# Fitting a nanobody to 3-hydroxybutyryl-CoA dehydratase

The surface in question is a patch of helices, strands and short loops on 3-hydroxybutyryl-CoA dehydratase from Actinomycetes, where charged side chains mingle with nonpolar ones. The binder is a nanobody of 115 residues. All structures and binding effects here are computed predictions, not laboratory measurements.

Target sequence: MRPFTLPSHDQVLELPALLEGEVTPDFIDGNGHMNIRHYLDAGASGADHLCRGMGIDDTYRGQRRLGIFTAEHHIRYLAEMHEGRKFSVHTALVARSNRAAHLLSLIIDRDAEVLSCTVEILVVGVGMDTRRPADFPDDIARHMDELVNQSDGLSWPLPLSGAMGIRIRSDRS

Starting binder: QLQLVESGGGLVQAGGSMRLSCAASRNIKYYEAGWHRQAPGKQRELVAKIFSALTYYADSVKGRFTISRDNTKNTVYLQMNSLKVEDTAVYYCAARPFYSDNEYWGQGTQVTVSS

Predicted starting complex, target first:
């Protein structure tokens, strides 16, 4: 059995930083490091930014009456961040099906030069009027496939938990 | 209803600096807030946004503009340095609760950069 290898700071920076931040005193918990809610906020913000960039924005919701909702998160806390640390958020699209997408946000401590946290996010396409699952339109699916291809082109494996992912097939009987 | 009022715009020479302020009528600590701009004849574009500890900047302004907020004053700022003629636009403050599509907008403030 081989040990898991996490990507280096410089490897992750091959993905563009979508968001940047700094750990302020308000974000410190009783253990002296960044509160876990702020890691979730960072990861979710990266995913939201990526989704809006592919076309899942206010027009998509308001005019096309389609949206996404979050079904699952899986978070790994790999290295603590202390007050004053500058960090960046890098989000990749791991995979998609007709109606679901698996995203990964990577939070990099830019001062310590380490991967601090990963946030896996599973989203499901929905009809805004029906509030039921709906397939991604072809244009959105093409944008997602481009992002998946970019992720597949990385020289390093995305550090996935193995605990979540896209269900490929359901039993119809 | 949330109200947003921009101030600080005006005329500035290229290479100069200017700070815009956006005063909110109530606490927006848990909102995503940002600045957009619209030059004559162009579409409105996102310039910068801030949520929690996170910021975003459009490539055209990175390193020159800084977004910040003061939650005790319910105010969001845009510090604009090394201004260029192409930064000339009406600048709009916007804010939304992060989980909502209900976005609120200010009236805009004119920024004019002269050569």
């Amino acid at each position: 059995m081989r040990p898991f290898t996490l990507p280096s700071h410089d490897q992750v920076l091959e993905l563009p930083a979508l968001l940047e931040g700094e750990v302020t005193p308000d974000f410190i918990d009783g253990n002296g490091h960044m509160n876990i809610r702020h890691y979730l906020d960072a990861g979710a913000s990266g995913a939201d930014h990526l989704c809006r960039g592919m076309g899942i924005d206010d027009t998509y919701r308001g005019q096309r009456r389609l949206g996404i909702f979050t079904a699952e998160h899986h978070i790994r806390y790999l290295a603590e961040m202390h007050e004053g640390r500058k960090f960046s958020v890098h989000t990749a699209l791991v995979a998609r099906s007709n109606r679901a997408a698996h995203l990964l946000s990577l939070i990099i401590d830019r001062d310590a030069e380490v991967l601090s946290c990963t946030v896996e996010i599973l989203v499901v396409g929905v009809g805004m009027d029906t509030r039921r699952p709906a397939d991604f339109p072809d244009d959105i699916a093409r944008h997602m496939d481009e992002l998946v291809n970019q992720s597949d082109g990385l020289s390093w494996p995305l550090p996935l938990s193995g605990a979540m992912g896209i269900r490929i097939r359901s039993d119809r009987s | 209803q949330l109200q947003l009022v921009e101030s600080g715009g005006g005329l500035v020479q290229a290479g100069g600096s200017m700070r815009l302020s956006c005063a909110a009528s109530r606490n927006i600590k848990y909102y995503e807030a940002g600045w957009h701009r619209q030059a004559p004849g162009k579409q409105r574009e996102l310039v910068a946004k801030i949520f929690s500890a996170l910021t975003y900047y459009a490539d055209s302004v990175k390193g020159r503009f800084t977004i910040s907020r003061d939650n005790t004053k319910n105010t969001v700022y845009l510090q604009m340095n090394s201004l260029k003629v192409e930064d000339t636009a009406v600048y709009y403050c916007a804010a939304r609760p992060f989980y909502s599509d209900n976005e609120y907008w200010g009236q805009g403030t004119q920024v004019t950069v002269s050569s």

Residues are numbered sequentially along each chain, not by an antibody scheme, and CDR1, CDR2 and CDR3 are the binder's variable loops. Each variant is built from, and compared with, the best design so far, called the reference. The first reference is the starting binder, which the model cannot place reliably on the target.

## Y56F and R96S

Binder Tyr56 in CDR2 loses its hydroxyl, and Arg96 in CDR3 shrinks to serine. Neither has known contacts yet. The variant is predicted to underperform the reference. Its position is also uncertain, so contacts cannot explain the drop.

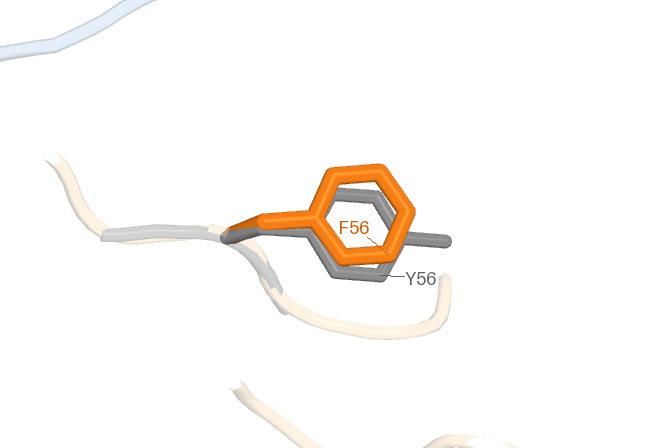
Y56F, with the old binder laid onto the new pose, shows the old side chain in gray and the new in orange, while target residues, blue in other close-ups, are too distant to draw. The close-ups each come from a single predicted structure, whose polar contacts are dashed; only those that persist from model to model count as bonds in the text.

## T55L and Y56R

In CDR2, Thr55 becomes a nonpolar leucine and Tyr56 a charged arginine, again with no earlier contacts to go on. The prediction classes this pair as affinity-reducing. No dependable pose emerges to suggest why.

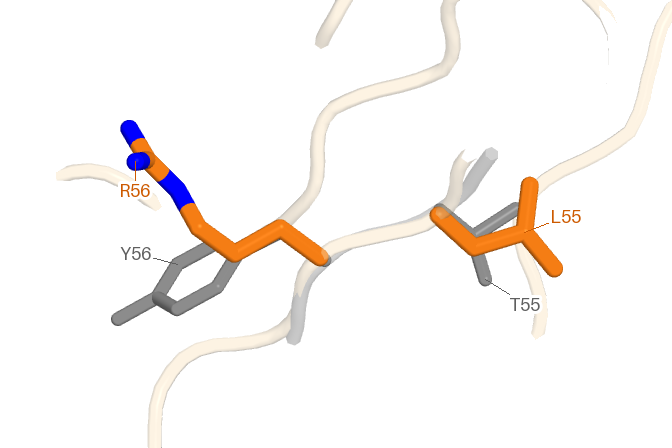
Y56R and T55L, with the old binder laid onto the new pose and no target residue near enough to draw.

## F51D and Y56H

Two CDR2 aromatics with unknown partners, Phe51 and Tyr56, become aspartate and histidine. Given these mutations, the model expects diminished binding. The placement stays unresolved, and the starting binder remains the reference.

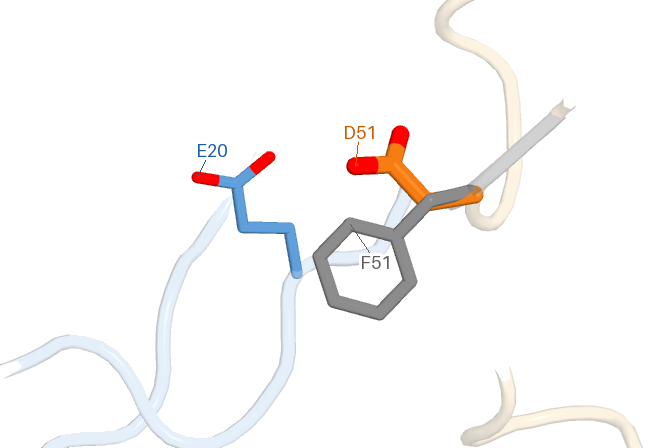
F51D near target Glu20, with the old binder laid onto the new pose.

## S52K and D101T

Ser52 in CDR2 gains a positive charge as lysine, and Asp101 in CDR3 loses a negative one as threonine. Neither has assignable contacts beforehand. Together they seem to enhance predicted affinity, and both are carried forward.

The binder now has a credible pose. Its Lys52 lies against target Phe27 and forms a salt bridge with target Asp41, while its Thr101 rests on target Arg61. The new charge pair may anchor CDR2, although either mutation could be responsible for the gain.

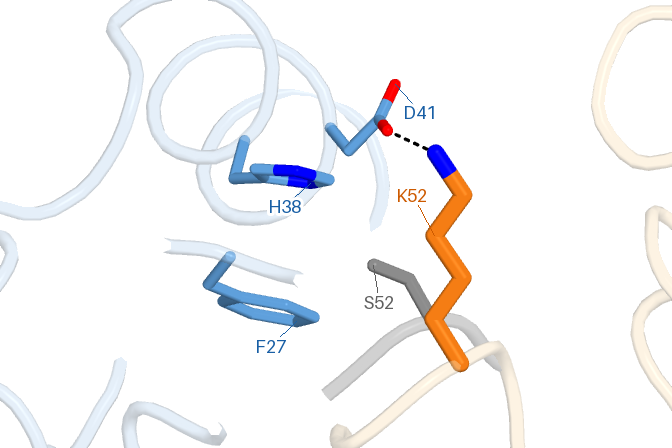
S52K with target Phe27, His38 and Asp41.

## R96K

Binder Arg96 forms a salt bridge with target Asp48 and sits near the like charge of target Arg52. Lysine keeps the positive charge on a different end group. The variant is predicted to bind far less avidly than the reference.

The pose becomes unreliable. Charge alone is apparently insufficient here, and arginine's flat shape or hydrogen-bonding geometry may matter.

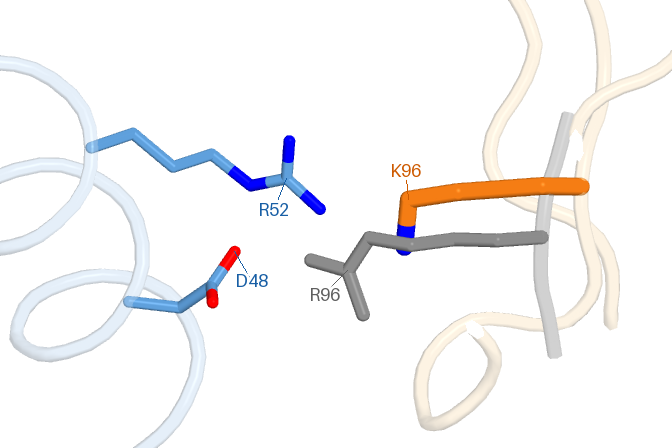
R96K with target Asp48 and Arg52.

## R96N and T101W

Binder Arg96, the partner of target Asp48, shortens to asparagine. Binder Thr101, against target Arg61, grows into tryptophan. The computed verdict is worsened binding.

No trustworthy contacts remain to inspect. Lost reach at 96 and excess bulk at 101 are both plausible causes.

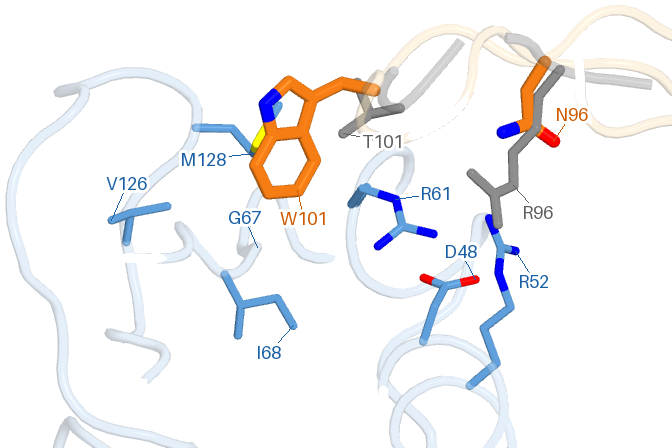
T101W and R96N with target residues including Asp48, Arg52, Arg61 and Ile68.

## Y56M and Y99M

Binder Tyr56 leans on target His49, and Tyr99 in CDR3 hydrogen-bonds to target Asp41. With methionine at both positions, the binder is predicted to fall far short of the reference.

The model can no longer settle its position. Flexible chains may be poor substitutes for rigid rings, but the two effects cannot be separated.

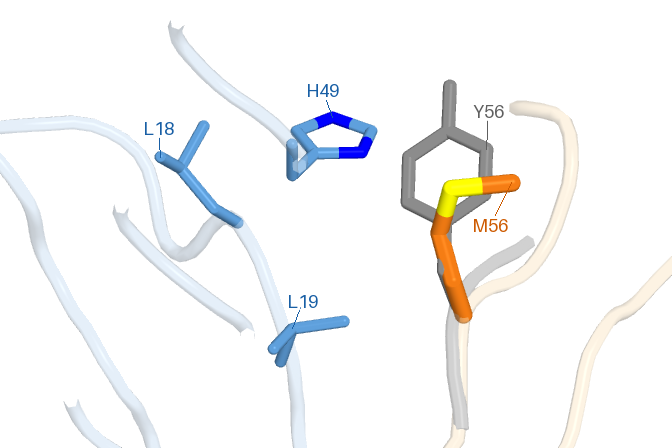
Y56M with target Leu18, Leu19 and His49.

## F51Y and L54V

Binder Phe51, which touches target Asp41, gains a hydroxyl. Binder Leu54, nestled against target Ala42 and Phe87, shortens to valine. Given this pair, the model expects greatly diminished binding.

These conservative mutations leave no clear pose. That suggests a close fit around CDR2, where an extra polar group or a shorter nonpolar chain could be costly.

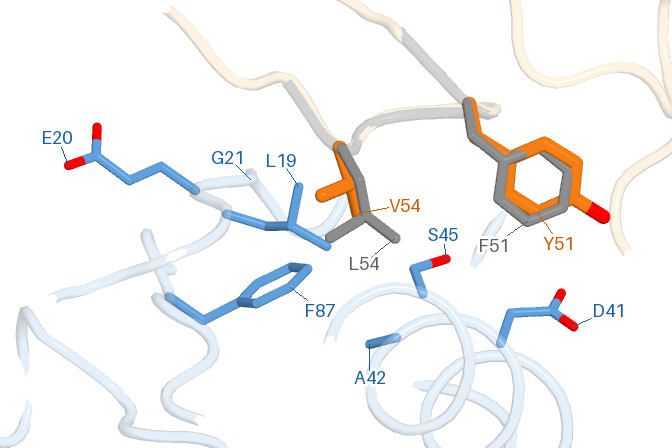
L54V and F51Y, laid onto the reference pose, with target residues including Leu19, Asp41, Ala42 and Phe87.

## A53T and E103S

Ala53 in CDR2 touches target Phe27, while Glu103 in CDR3 presses against the similarly negative target Asp58. Changing them to threonine and serine seems to enhance predicted affinity greatly, and this variant becomes the reference.

Binder Thr53 keeps the contact with target Phe27, adds Thr24 and hydrogen-bonds to the backbone of Glu22. Binder Ser103 hydrogen-bonds to target Asp58, probably turning repulsion into attraction. Both mutations may contribute, and the gain comes even though binder Phe98 loses contact with target Asp48.

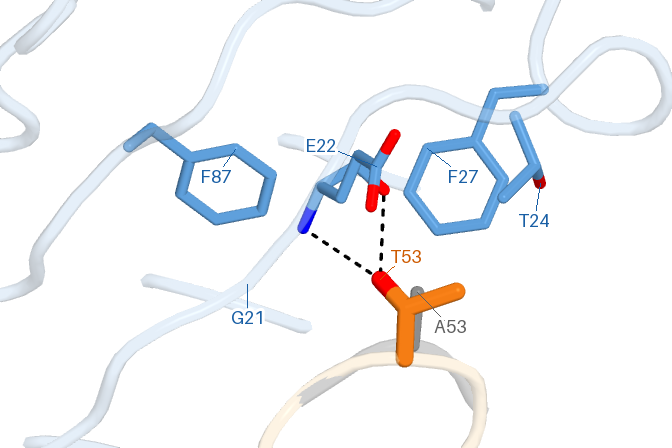
A53T with target Gly21, Glu22, Thr24, Phe27 and Phe87.

## R96Q and Y99N

Binder Arg96 still pairs with target Asp48, and binder Tyr99 bonds to target Asp41 while touching Ala44. Both become neutral amides. The variant is expected to bind much less avidly than the reference.

Binder Gln96 only grazes target Arg52 and Asp58, and binder Asn99 scarcely reaches target Asp48. The likely problem is that the salt bridge, hydrogen bond and ring packing disappear with little to replace them.

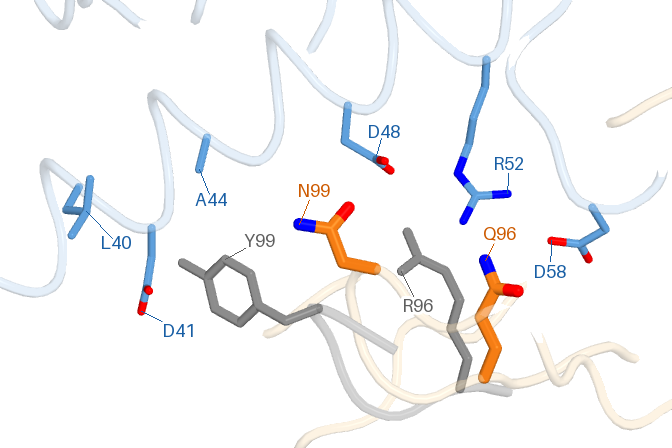
R96Q and Y99N with target residues including Asp41, Ala44, Asp48, Arg52 and Asp58.

## K52R, T55S, T101A and S103G

In CDR2, Lys52 engages target Phe27, His38 and Asp41, and Thr55 hydrogen-bonds to the backbone of target Glu20. In CDR3, Thr101 meets target Arg61, and Ser103 bonds to target Asp58. The lysine becomes arginine and the other three are trimmed. The modelled verdict is sharply worsened binding.

The pose is now uncertain. Glycine cannot supply serine's hydroxyl, which may hurt, but any of the four mutations could be to blame.

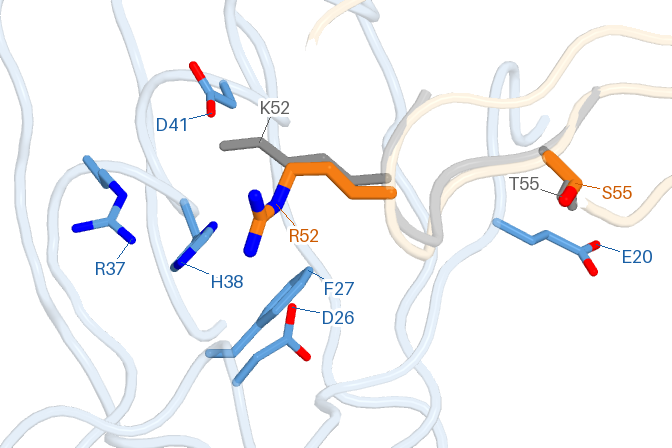
K52R and T55S, laid onto the reference pose, with target residues including Glu20, Phe27, His38 and Asp41.

## K49L, T53F, Y56E and T101K

Binder Lys49 and Tyr56 both touch target His49, the lysine with a hydrogen bond. Binder Thr53 sits against target Glu22, Thr24 and Phe27, and binder Thr101 against target Arg61. With all four replaced, the binder is predicted to underperform the reference by a wide margin.

Without a reliable pose, reasons are guesses. Phenylalanine gives up the hydroxyl at 53 and may crowd the site, while lysine at 101 may repel target Arg61.

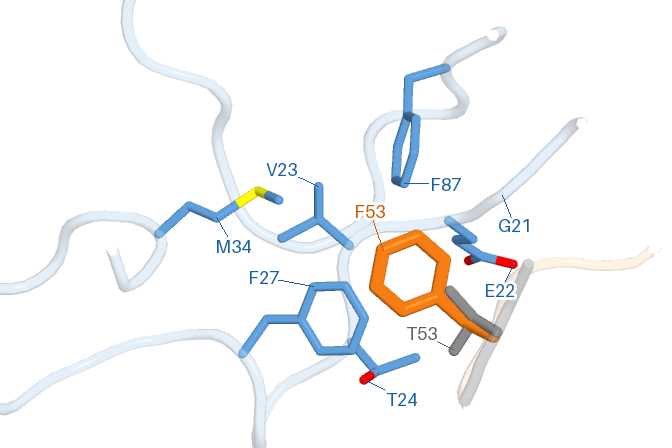
T53F, laid onto the reference pose, with target residues including Glu22, Thr24, Phe27 and Phe87.

## F51S and L54H

Binder Phe51, on target Asp41, becomes serine, and binder Leu54, on target Ala42 and Phe87, becomes histidine. The prediction classes the variant as strongly affinity-reducing.

The model finds no convincing placement. As with the earlier pair at these positions, disturbed nonpolar packing is a reasonable explanation.

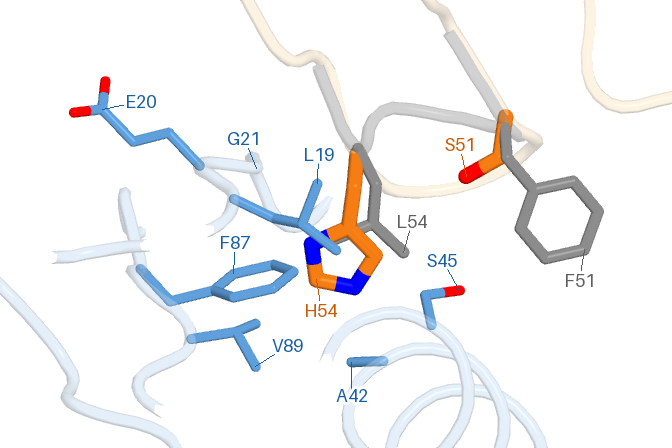
L54H and F51S, laid onto the reference pose, with target residues including Leu19, Ala42, Ser45 and Phe87.

## F98L and Y99F

In CDR3, Phe98 covers target Ala44 and Ser45, while Tyr99 touches target Ala44 and bonds to Asp41. Given leucine at 98 and phenylalanine at 99, the model expects improved binding. Both are kept.

Binder Leu98 merely brushes target Asp41 and Ser45, while binder Phe99 lies against target Ala44 and Asp48. The backbone of binder Ser103 also gains a hydrogen bond to target Asp58. The tyrosine hydroxyl appears dispensable, perhaps because the ring settles better without it and beside a smaller neighbor.

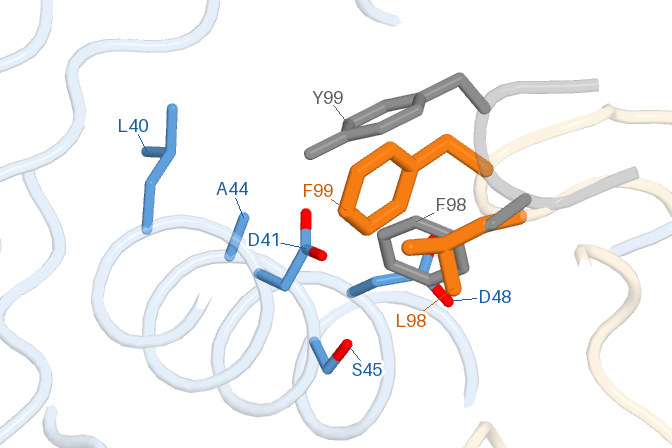
Y99F and F98L with target Leu40, Asp41, Ala44, Ser45 and Asp48.

## A33V and R96H

Ala33 in CDR1, with no lasting target contact, becomes valine. Binder Arg96, which pairs with target Asp48 and rests against Arg52, becomes histidine. The variant is predicted to bind about as well as the reference, which stays unchanged.

Binder Val33 makes no steady contact, and His96 stays against target Arg52 without the salt bridge. Binder Leu98 gains packing with target Ala44 and Ser45, and binder Phe99 with target Ala47, while binder Lys52 loses packing with target His38. Reduced repulsion and added packing may offset the losses.

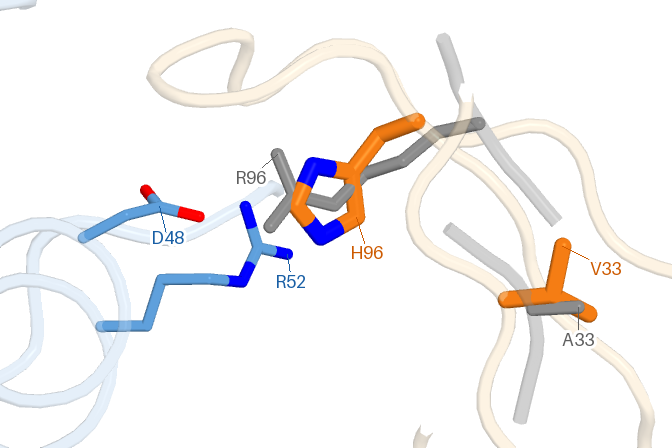
R96H and A33V with target Asp48 and Arg52.

## E32D

Glu32 in CDR1 holds a negative charge near target Asp48. Shortening it to aspartate seems to enhance predicted affinity, and the mutation joins the reference.

Binder Asp32 remains near that like charge. Binder Leu98 now fits against target Ala44, Ser45 and Asp48, although binder Lys49 loses its hydrogen bond to target His49 and binder Lys52 its packing with target His38. The benefit may be indirect, with the shorter chain giving CDR3 room to settle.

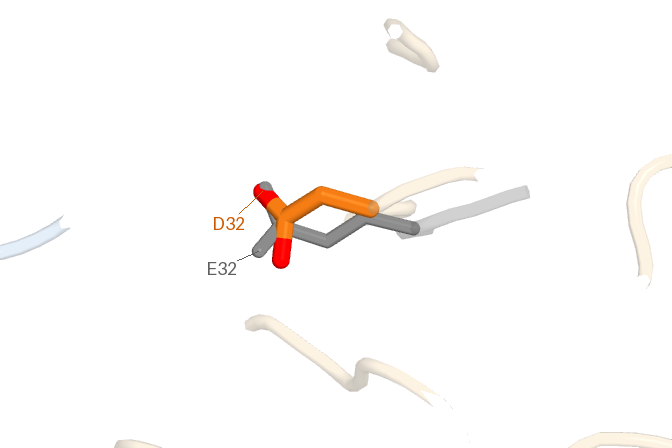
E32D, with no target residue close enough to draw.

## K52D and P97L

Binder Lys52, which hydrogen-bonds to target His38 and forms a salt bridge with Asp41, reverses its charge. Pro97 in CDR3, with no consistent target contact, becomes leucine. The computed verdict is much worse binding.

The pose is no longer dependable. Aspartate would probably repel target Asp41, though losing proline could also loosen CDR3.

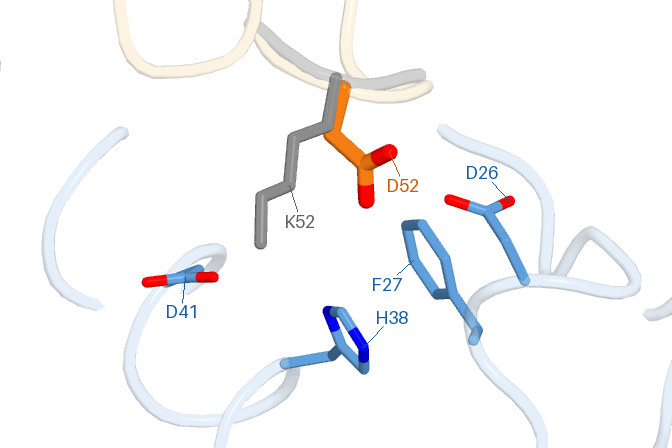
K52D, laid onto the reference pose, with target Asp26, Phe27, His38 and Asp41.

## Y30D, A33V, R96H and S100D

Tyr30 and Ala33 in CDR1 have no steady target contacts. Binder Arg96 meets target Asp48 and Arg52, and binder Ser100 has a backbone hydrogen bond to that same arginine. With all four mutations, the binder is predicted to outperform the reference, and the set is kept.

Binder Asp100 retains the backbone bond and adds a salt bridge to target Arg61. Binder His96 hydrogen-bonds to target Asp48 while resting on Arg52. Binder Phe51 also reaches target Ser45, and binder Ser103 bonds to target Arg52. The two CDR1 positions still lack steady contacts. Since A33V with R96H is roughly neutral in the earlier variant, the new salt bridge is an appealing explanation, but no variant isolates it.

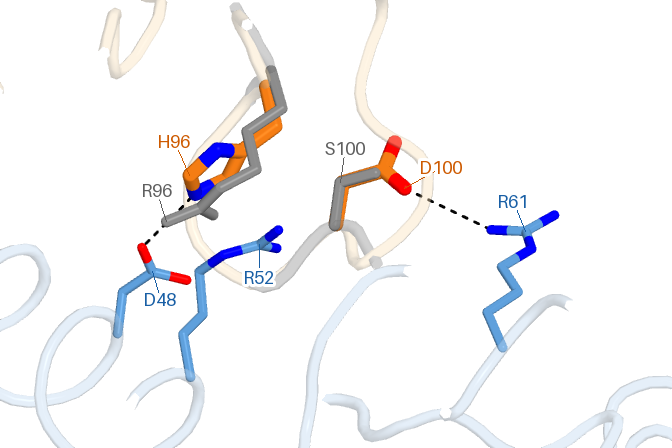
R96H and S100D with target Asp48, Arg52 and Arg61.

## The resulting design

That variant is the best overall, with a confident modelled interface and far better predicted binding than the start. It carries Y30D, E32D, A33V, S52K, A53T, R96H, F98L, Y99F, S100D, D101T and E103S.

Final binder: QLQLVESGGGLVQAGGSMRLSCAASRNIKDYDVGWHRQAPGKQRELVAKIFKTLTYYADSVKGRFTISRDNTKNTVYLQMNSLKVEDTAVYYCAAHPLFDTNSYWGQGTQVTVSS

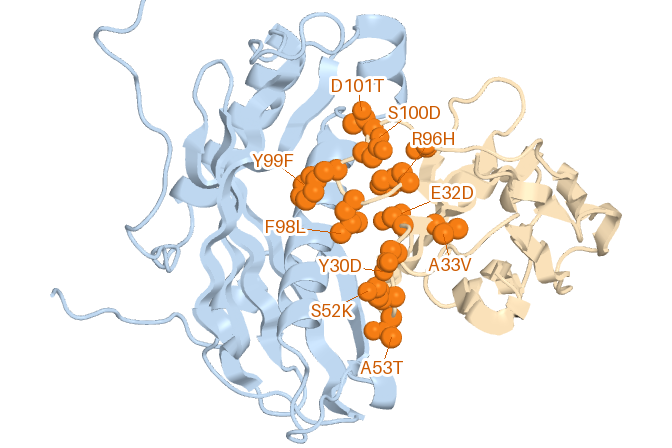
The whole final complex, with the target in pale blue, the binder in pale orange and the side chains that differ from the start as orange spheres.

## What this target wants

CDR2 and CDR3 carry the modelled interface, though most of their preferences are inferred from combined mutations. In CDR2, the predictions favor lysine at 52 facing target Asp41, and a small hydroxyl-bearing residue at 53 for the backbone of target Glu22. Around them, they favor keeping binder Phe51 against target Asp41 and Ser45, binder Leu54 against target Leu19, Ala42 and Phe87, and binder Tyr56 against target His49. Binder Thr55 pairs backbone to backbone with target Glu20.

In CDR3, they favor histidine or arginine at 96, beside target Asp48 and Arg52. Leucine at 98 and phenylalanine at 99 cover the helix around target Ala44, with the ring reaching target Thr70, Ile121 and Val123. An acid at 100 suits target Arg61, and serine at 103 suits target Asp58. In CDR1, aspartate is preferred to glutamate at 32.

The predictions argue against an acid at 52 or 103, lysine or an amide at 96, losing the rings at 56 and 99, and shorter or more polar residues at 51 and 54. Even swaps that look conservative can carry a large predicted cost on this surface.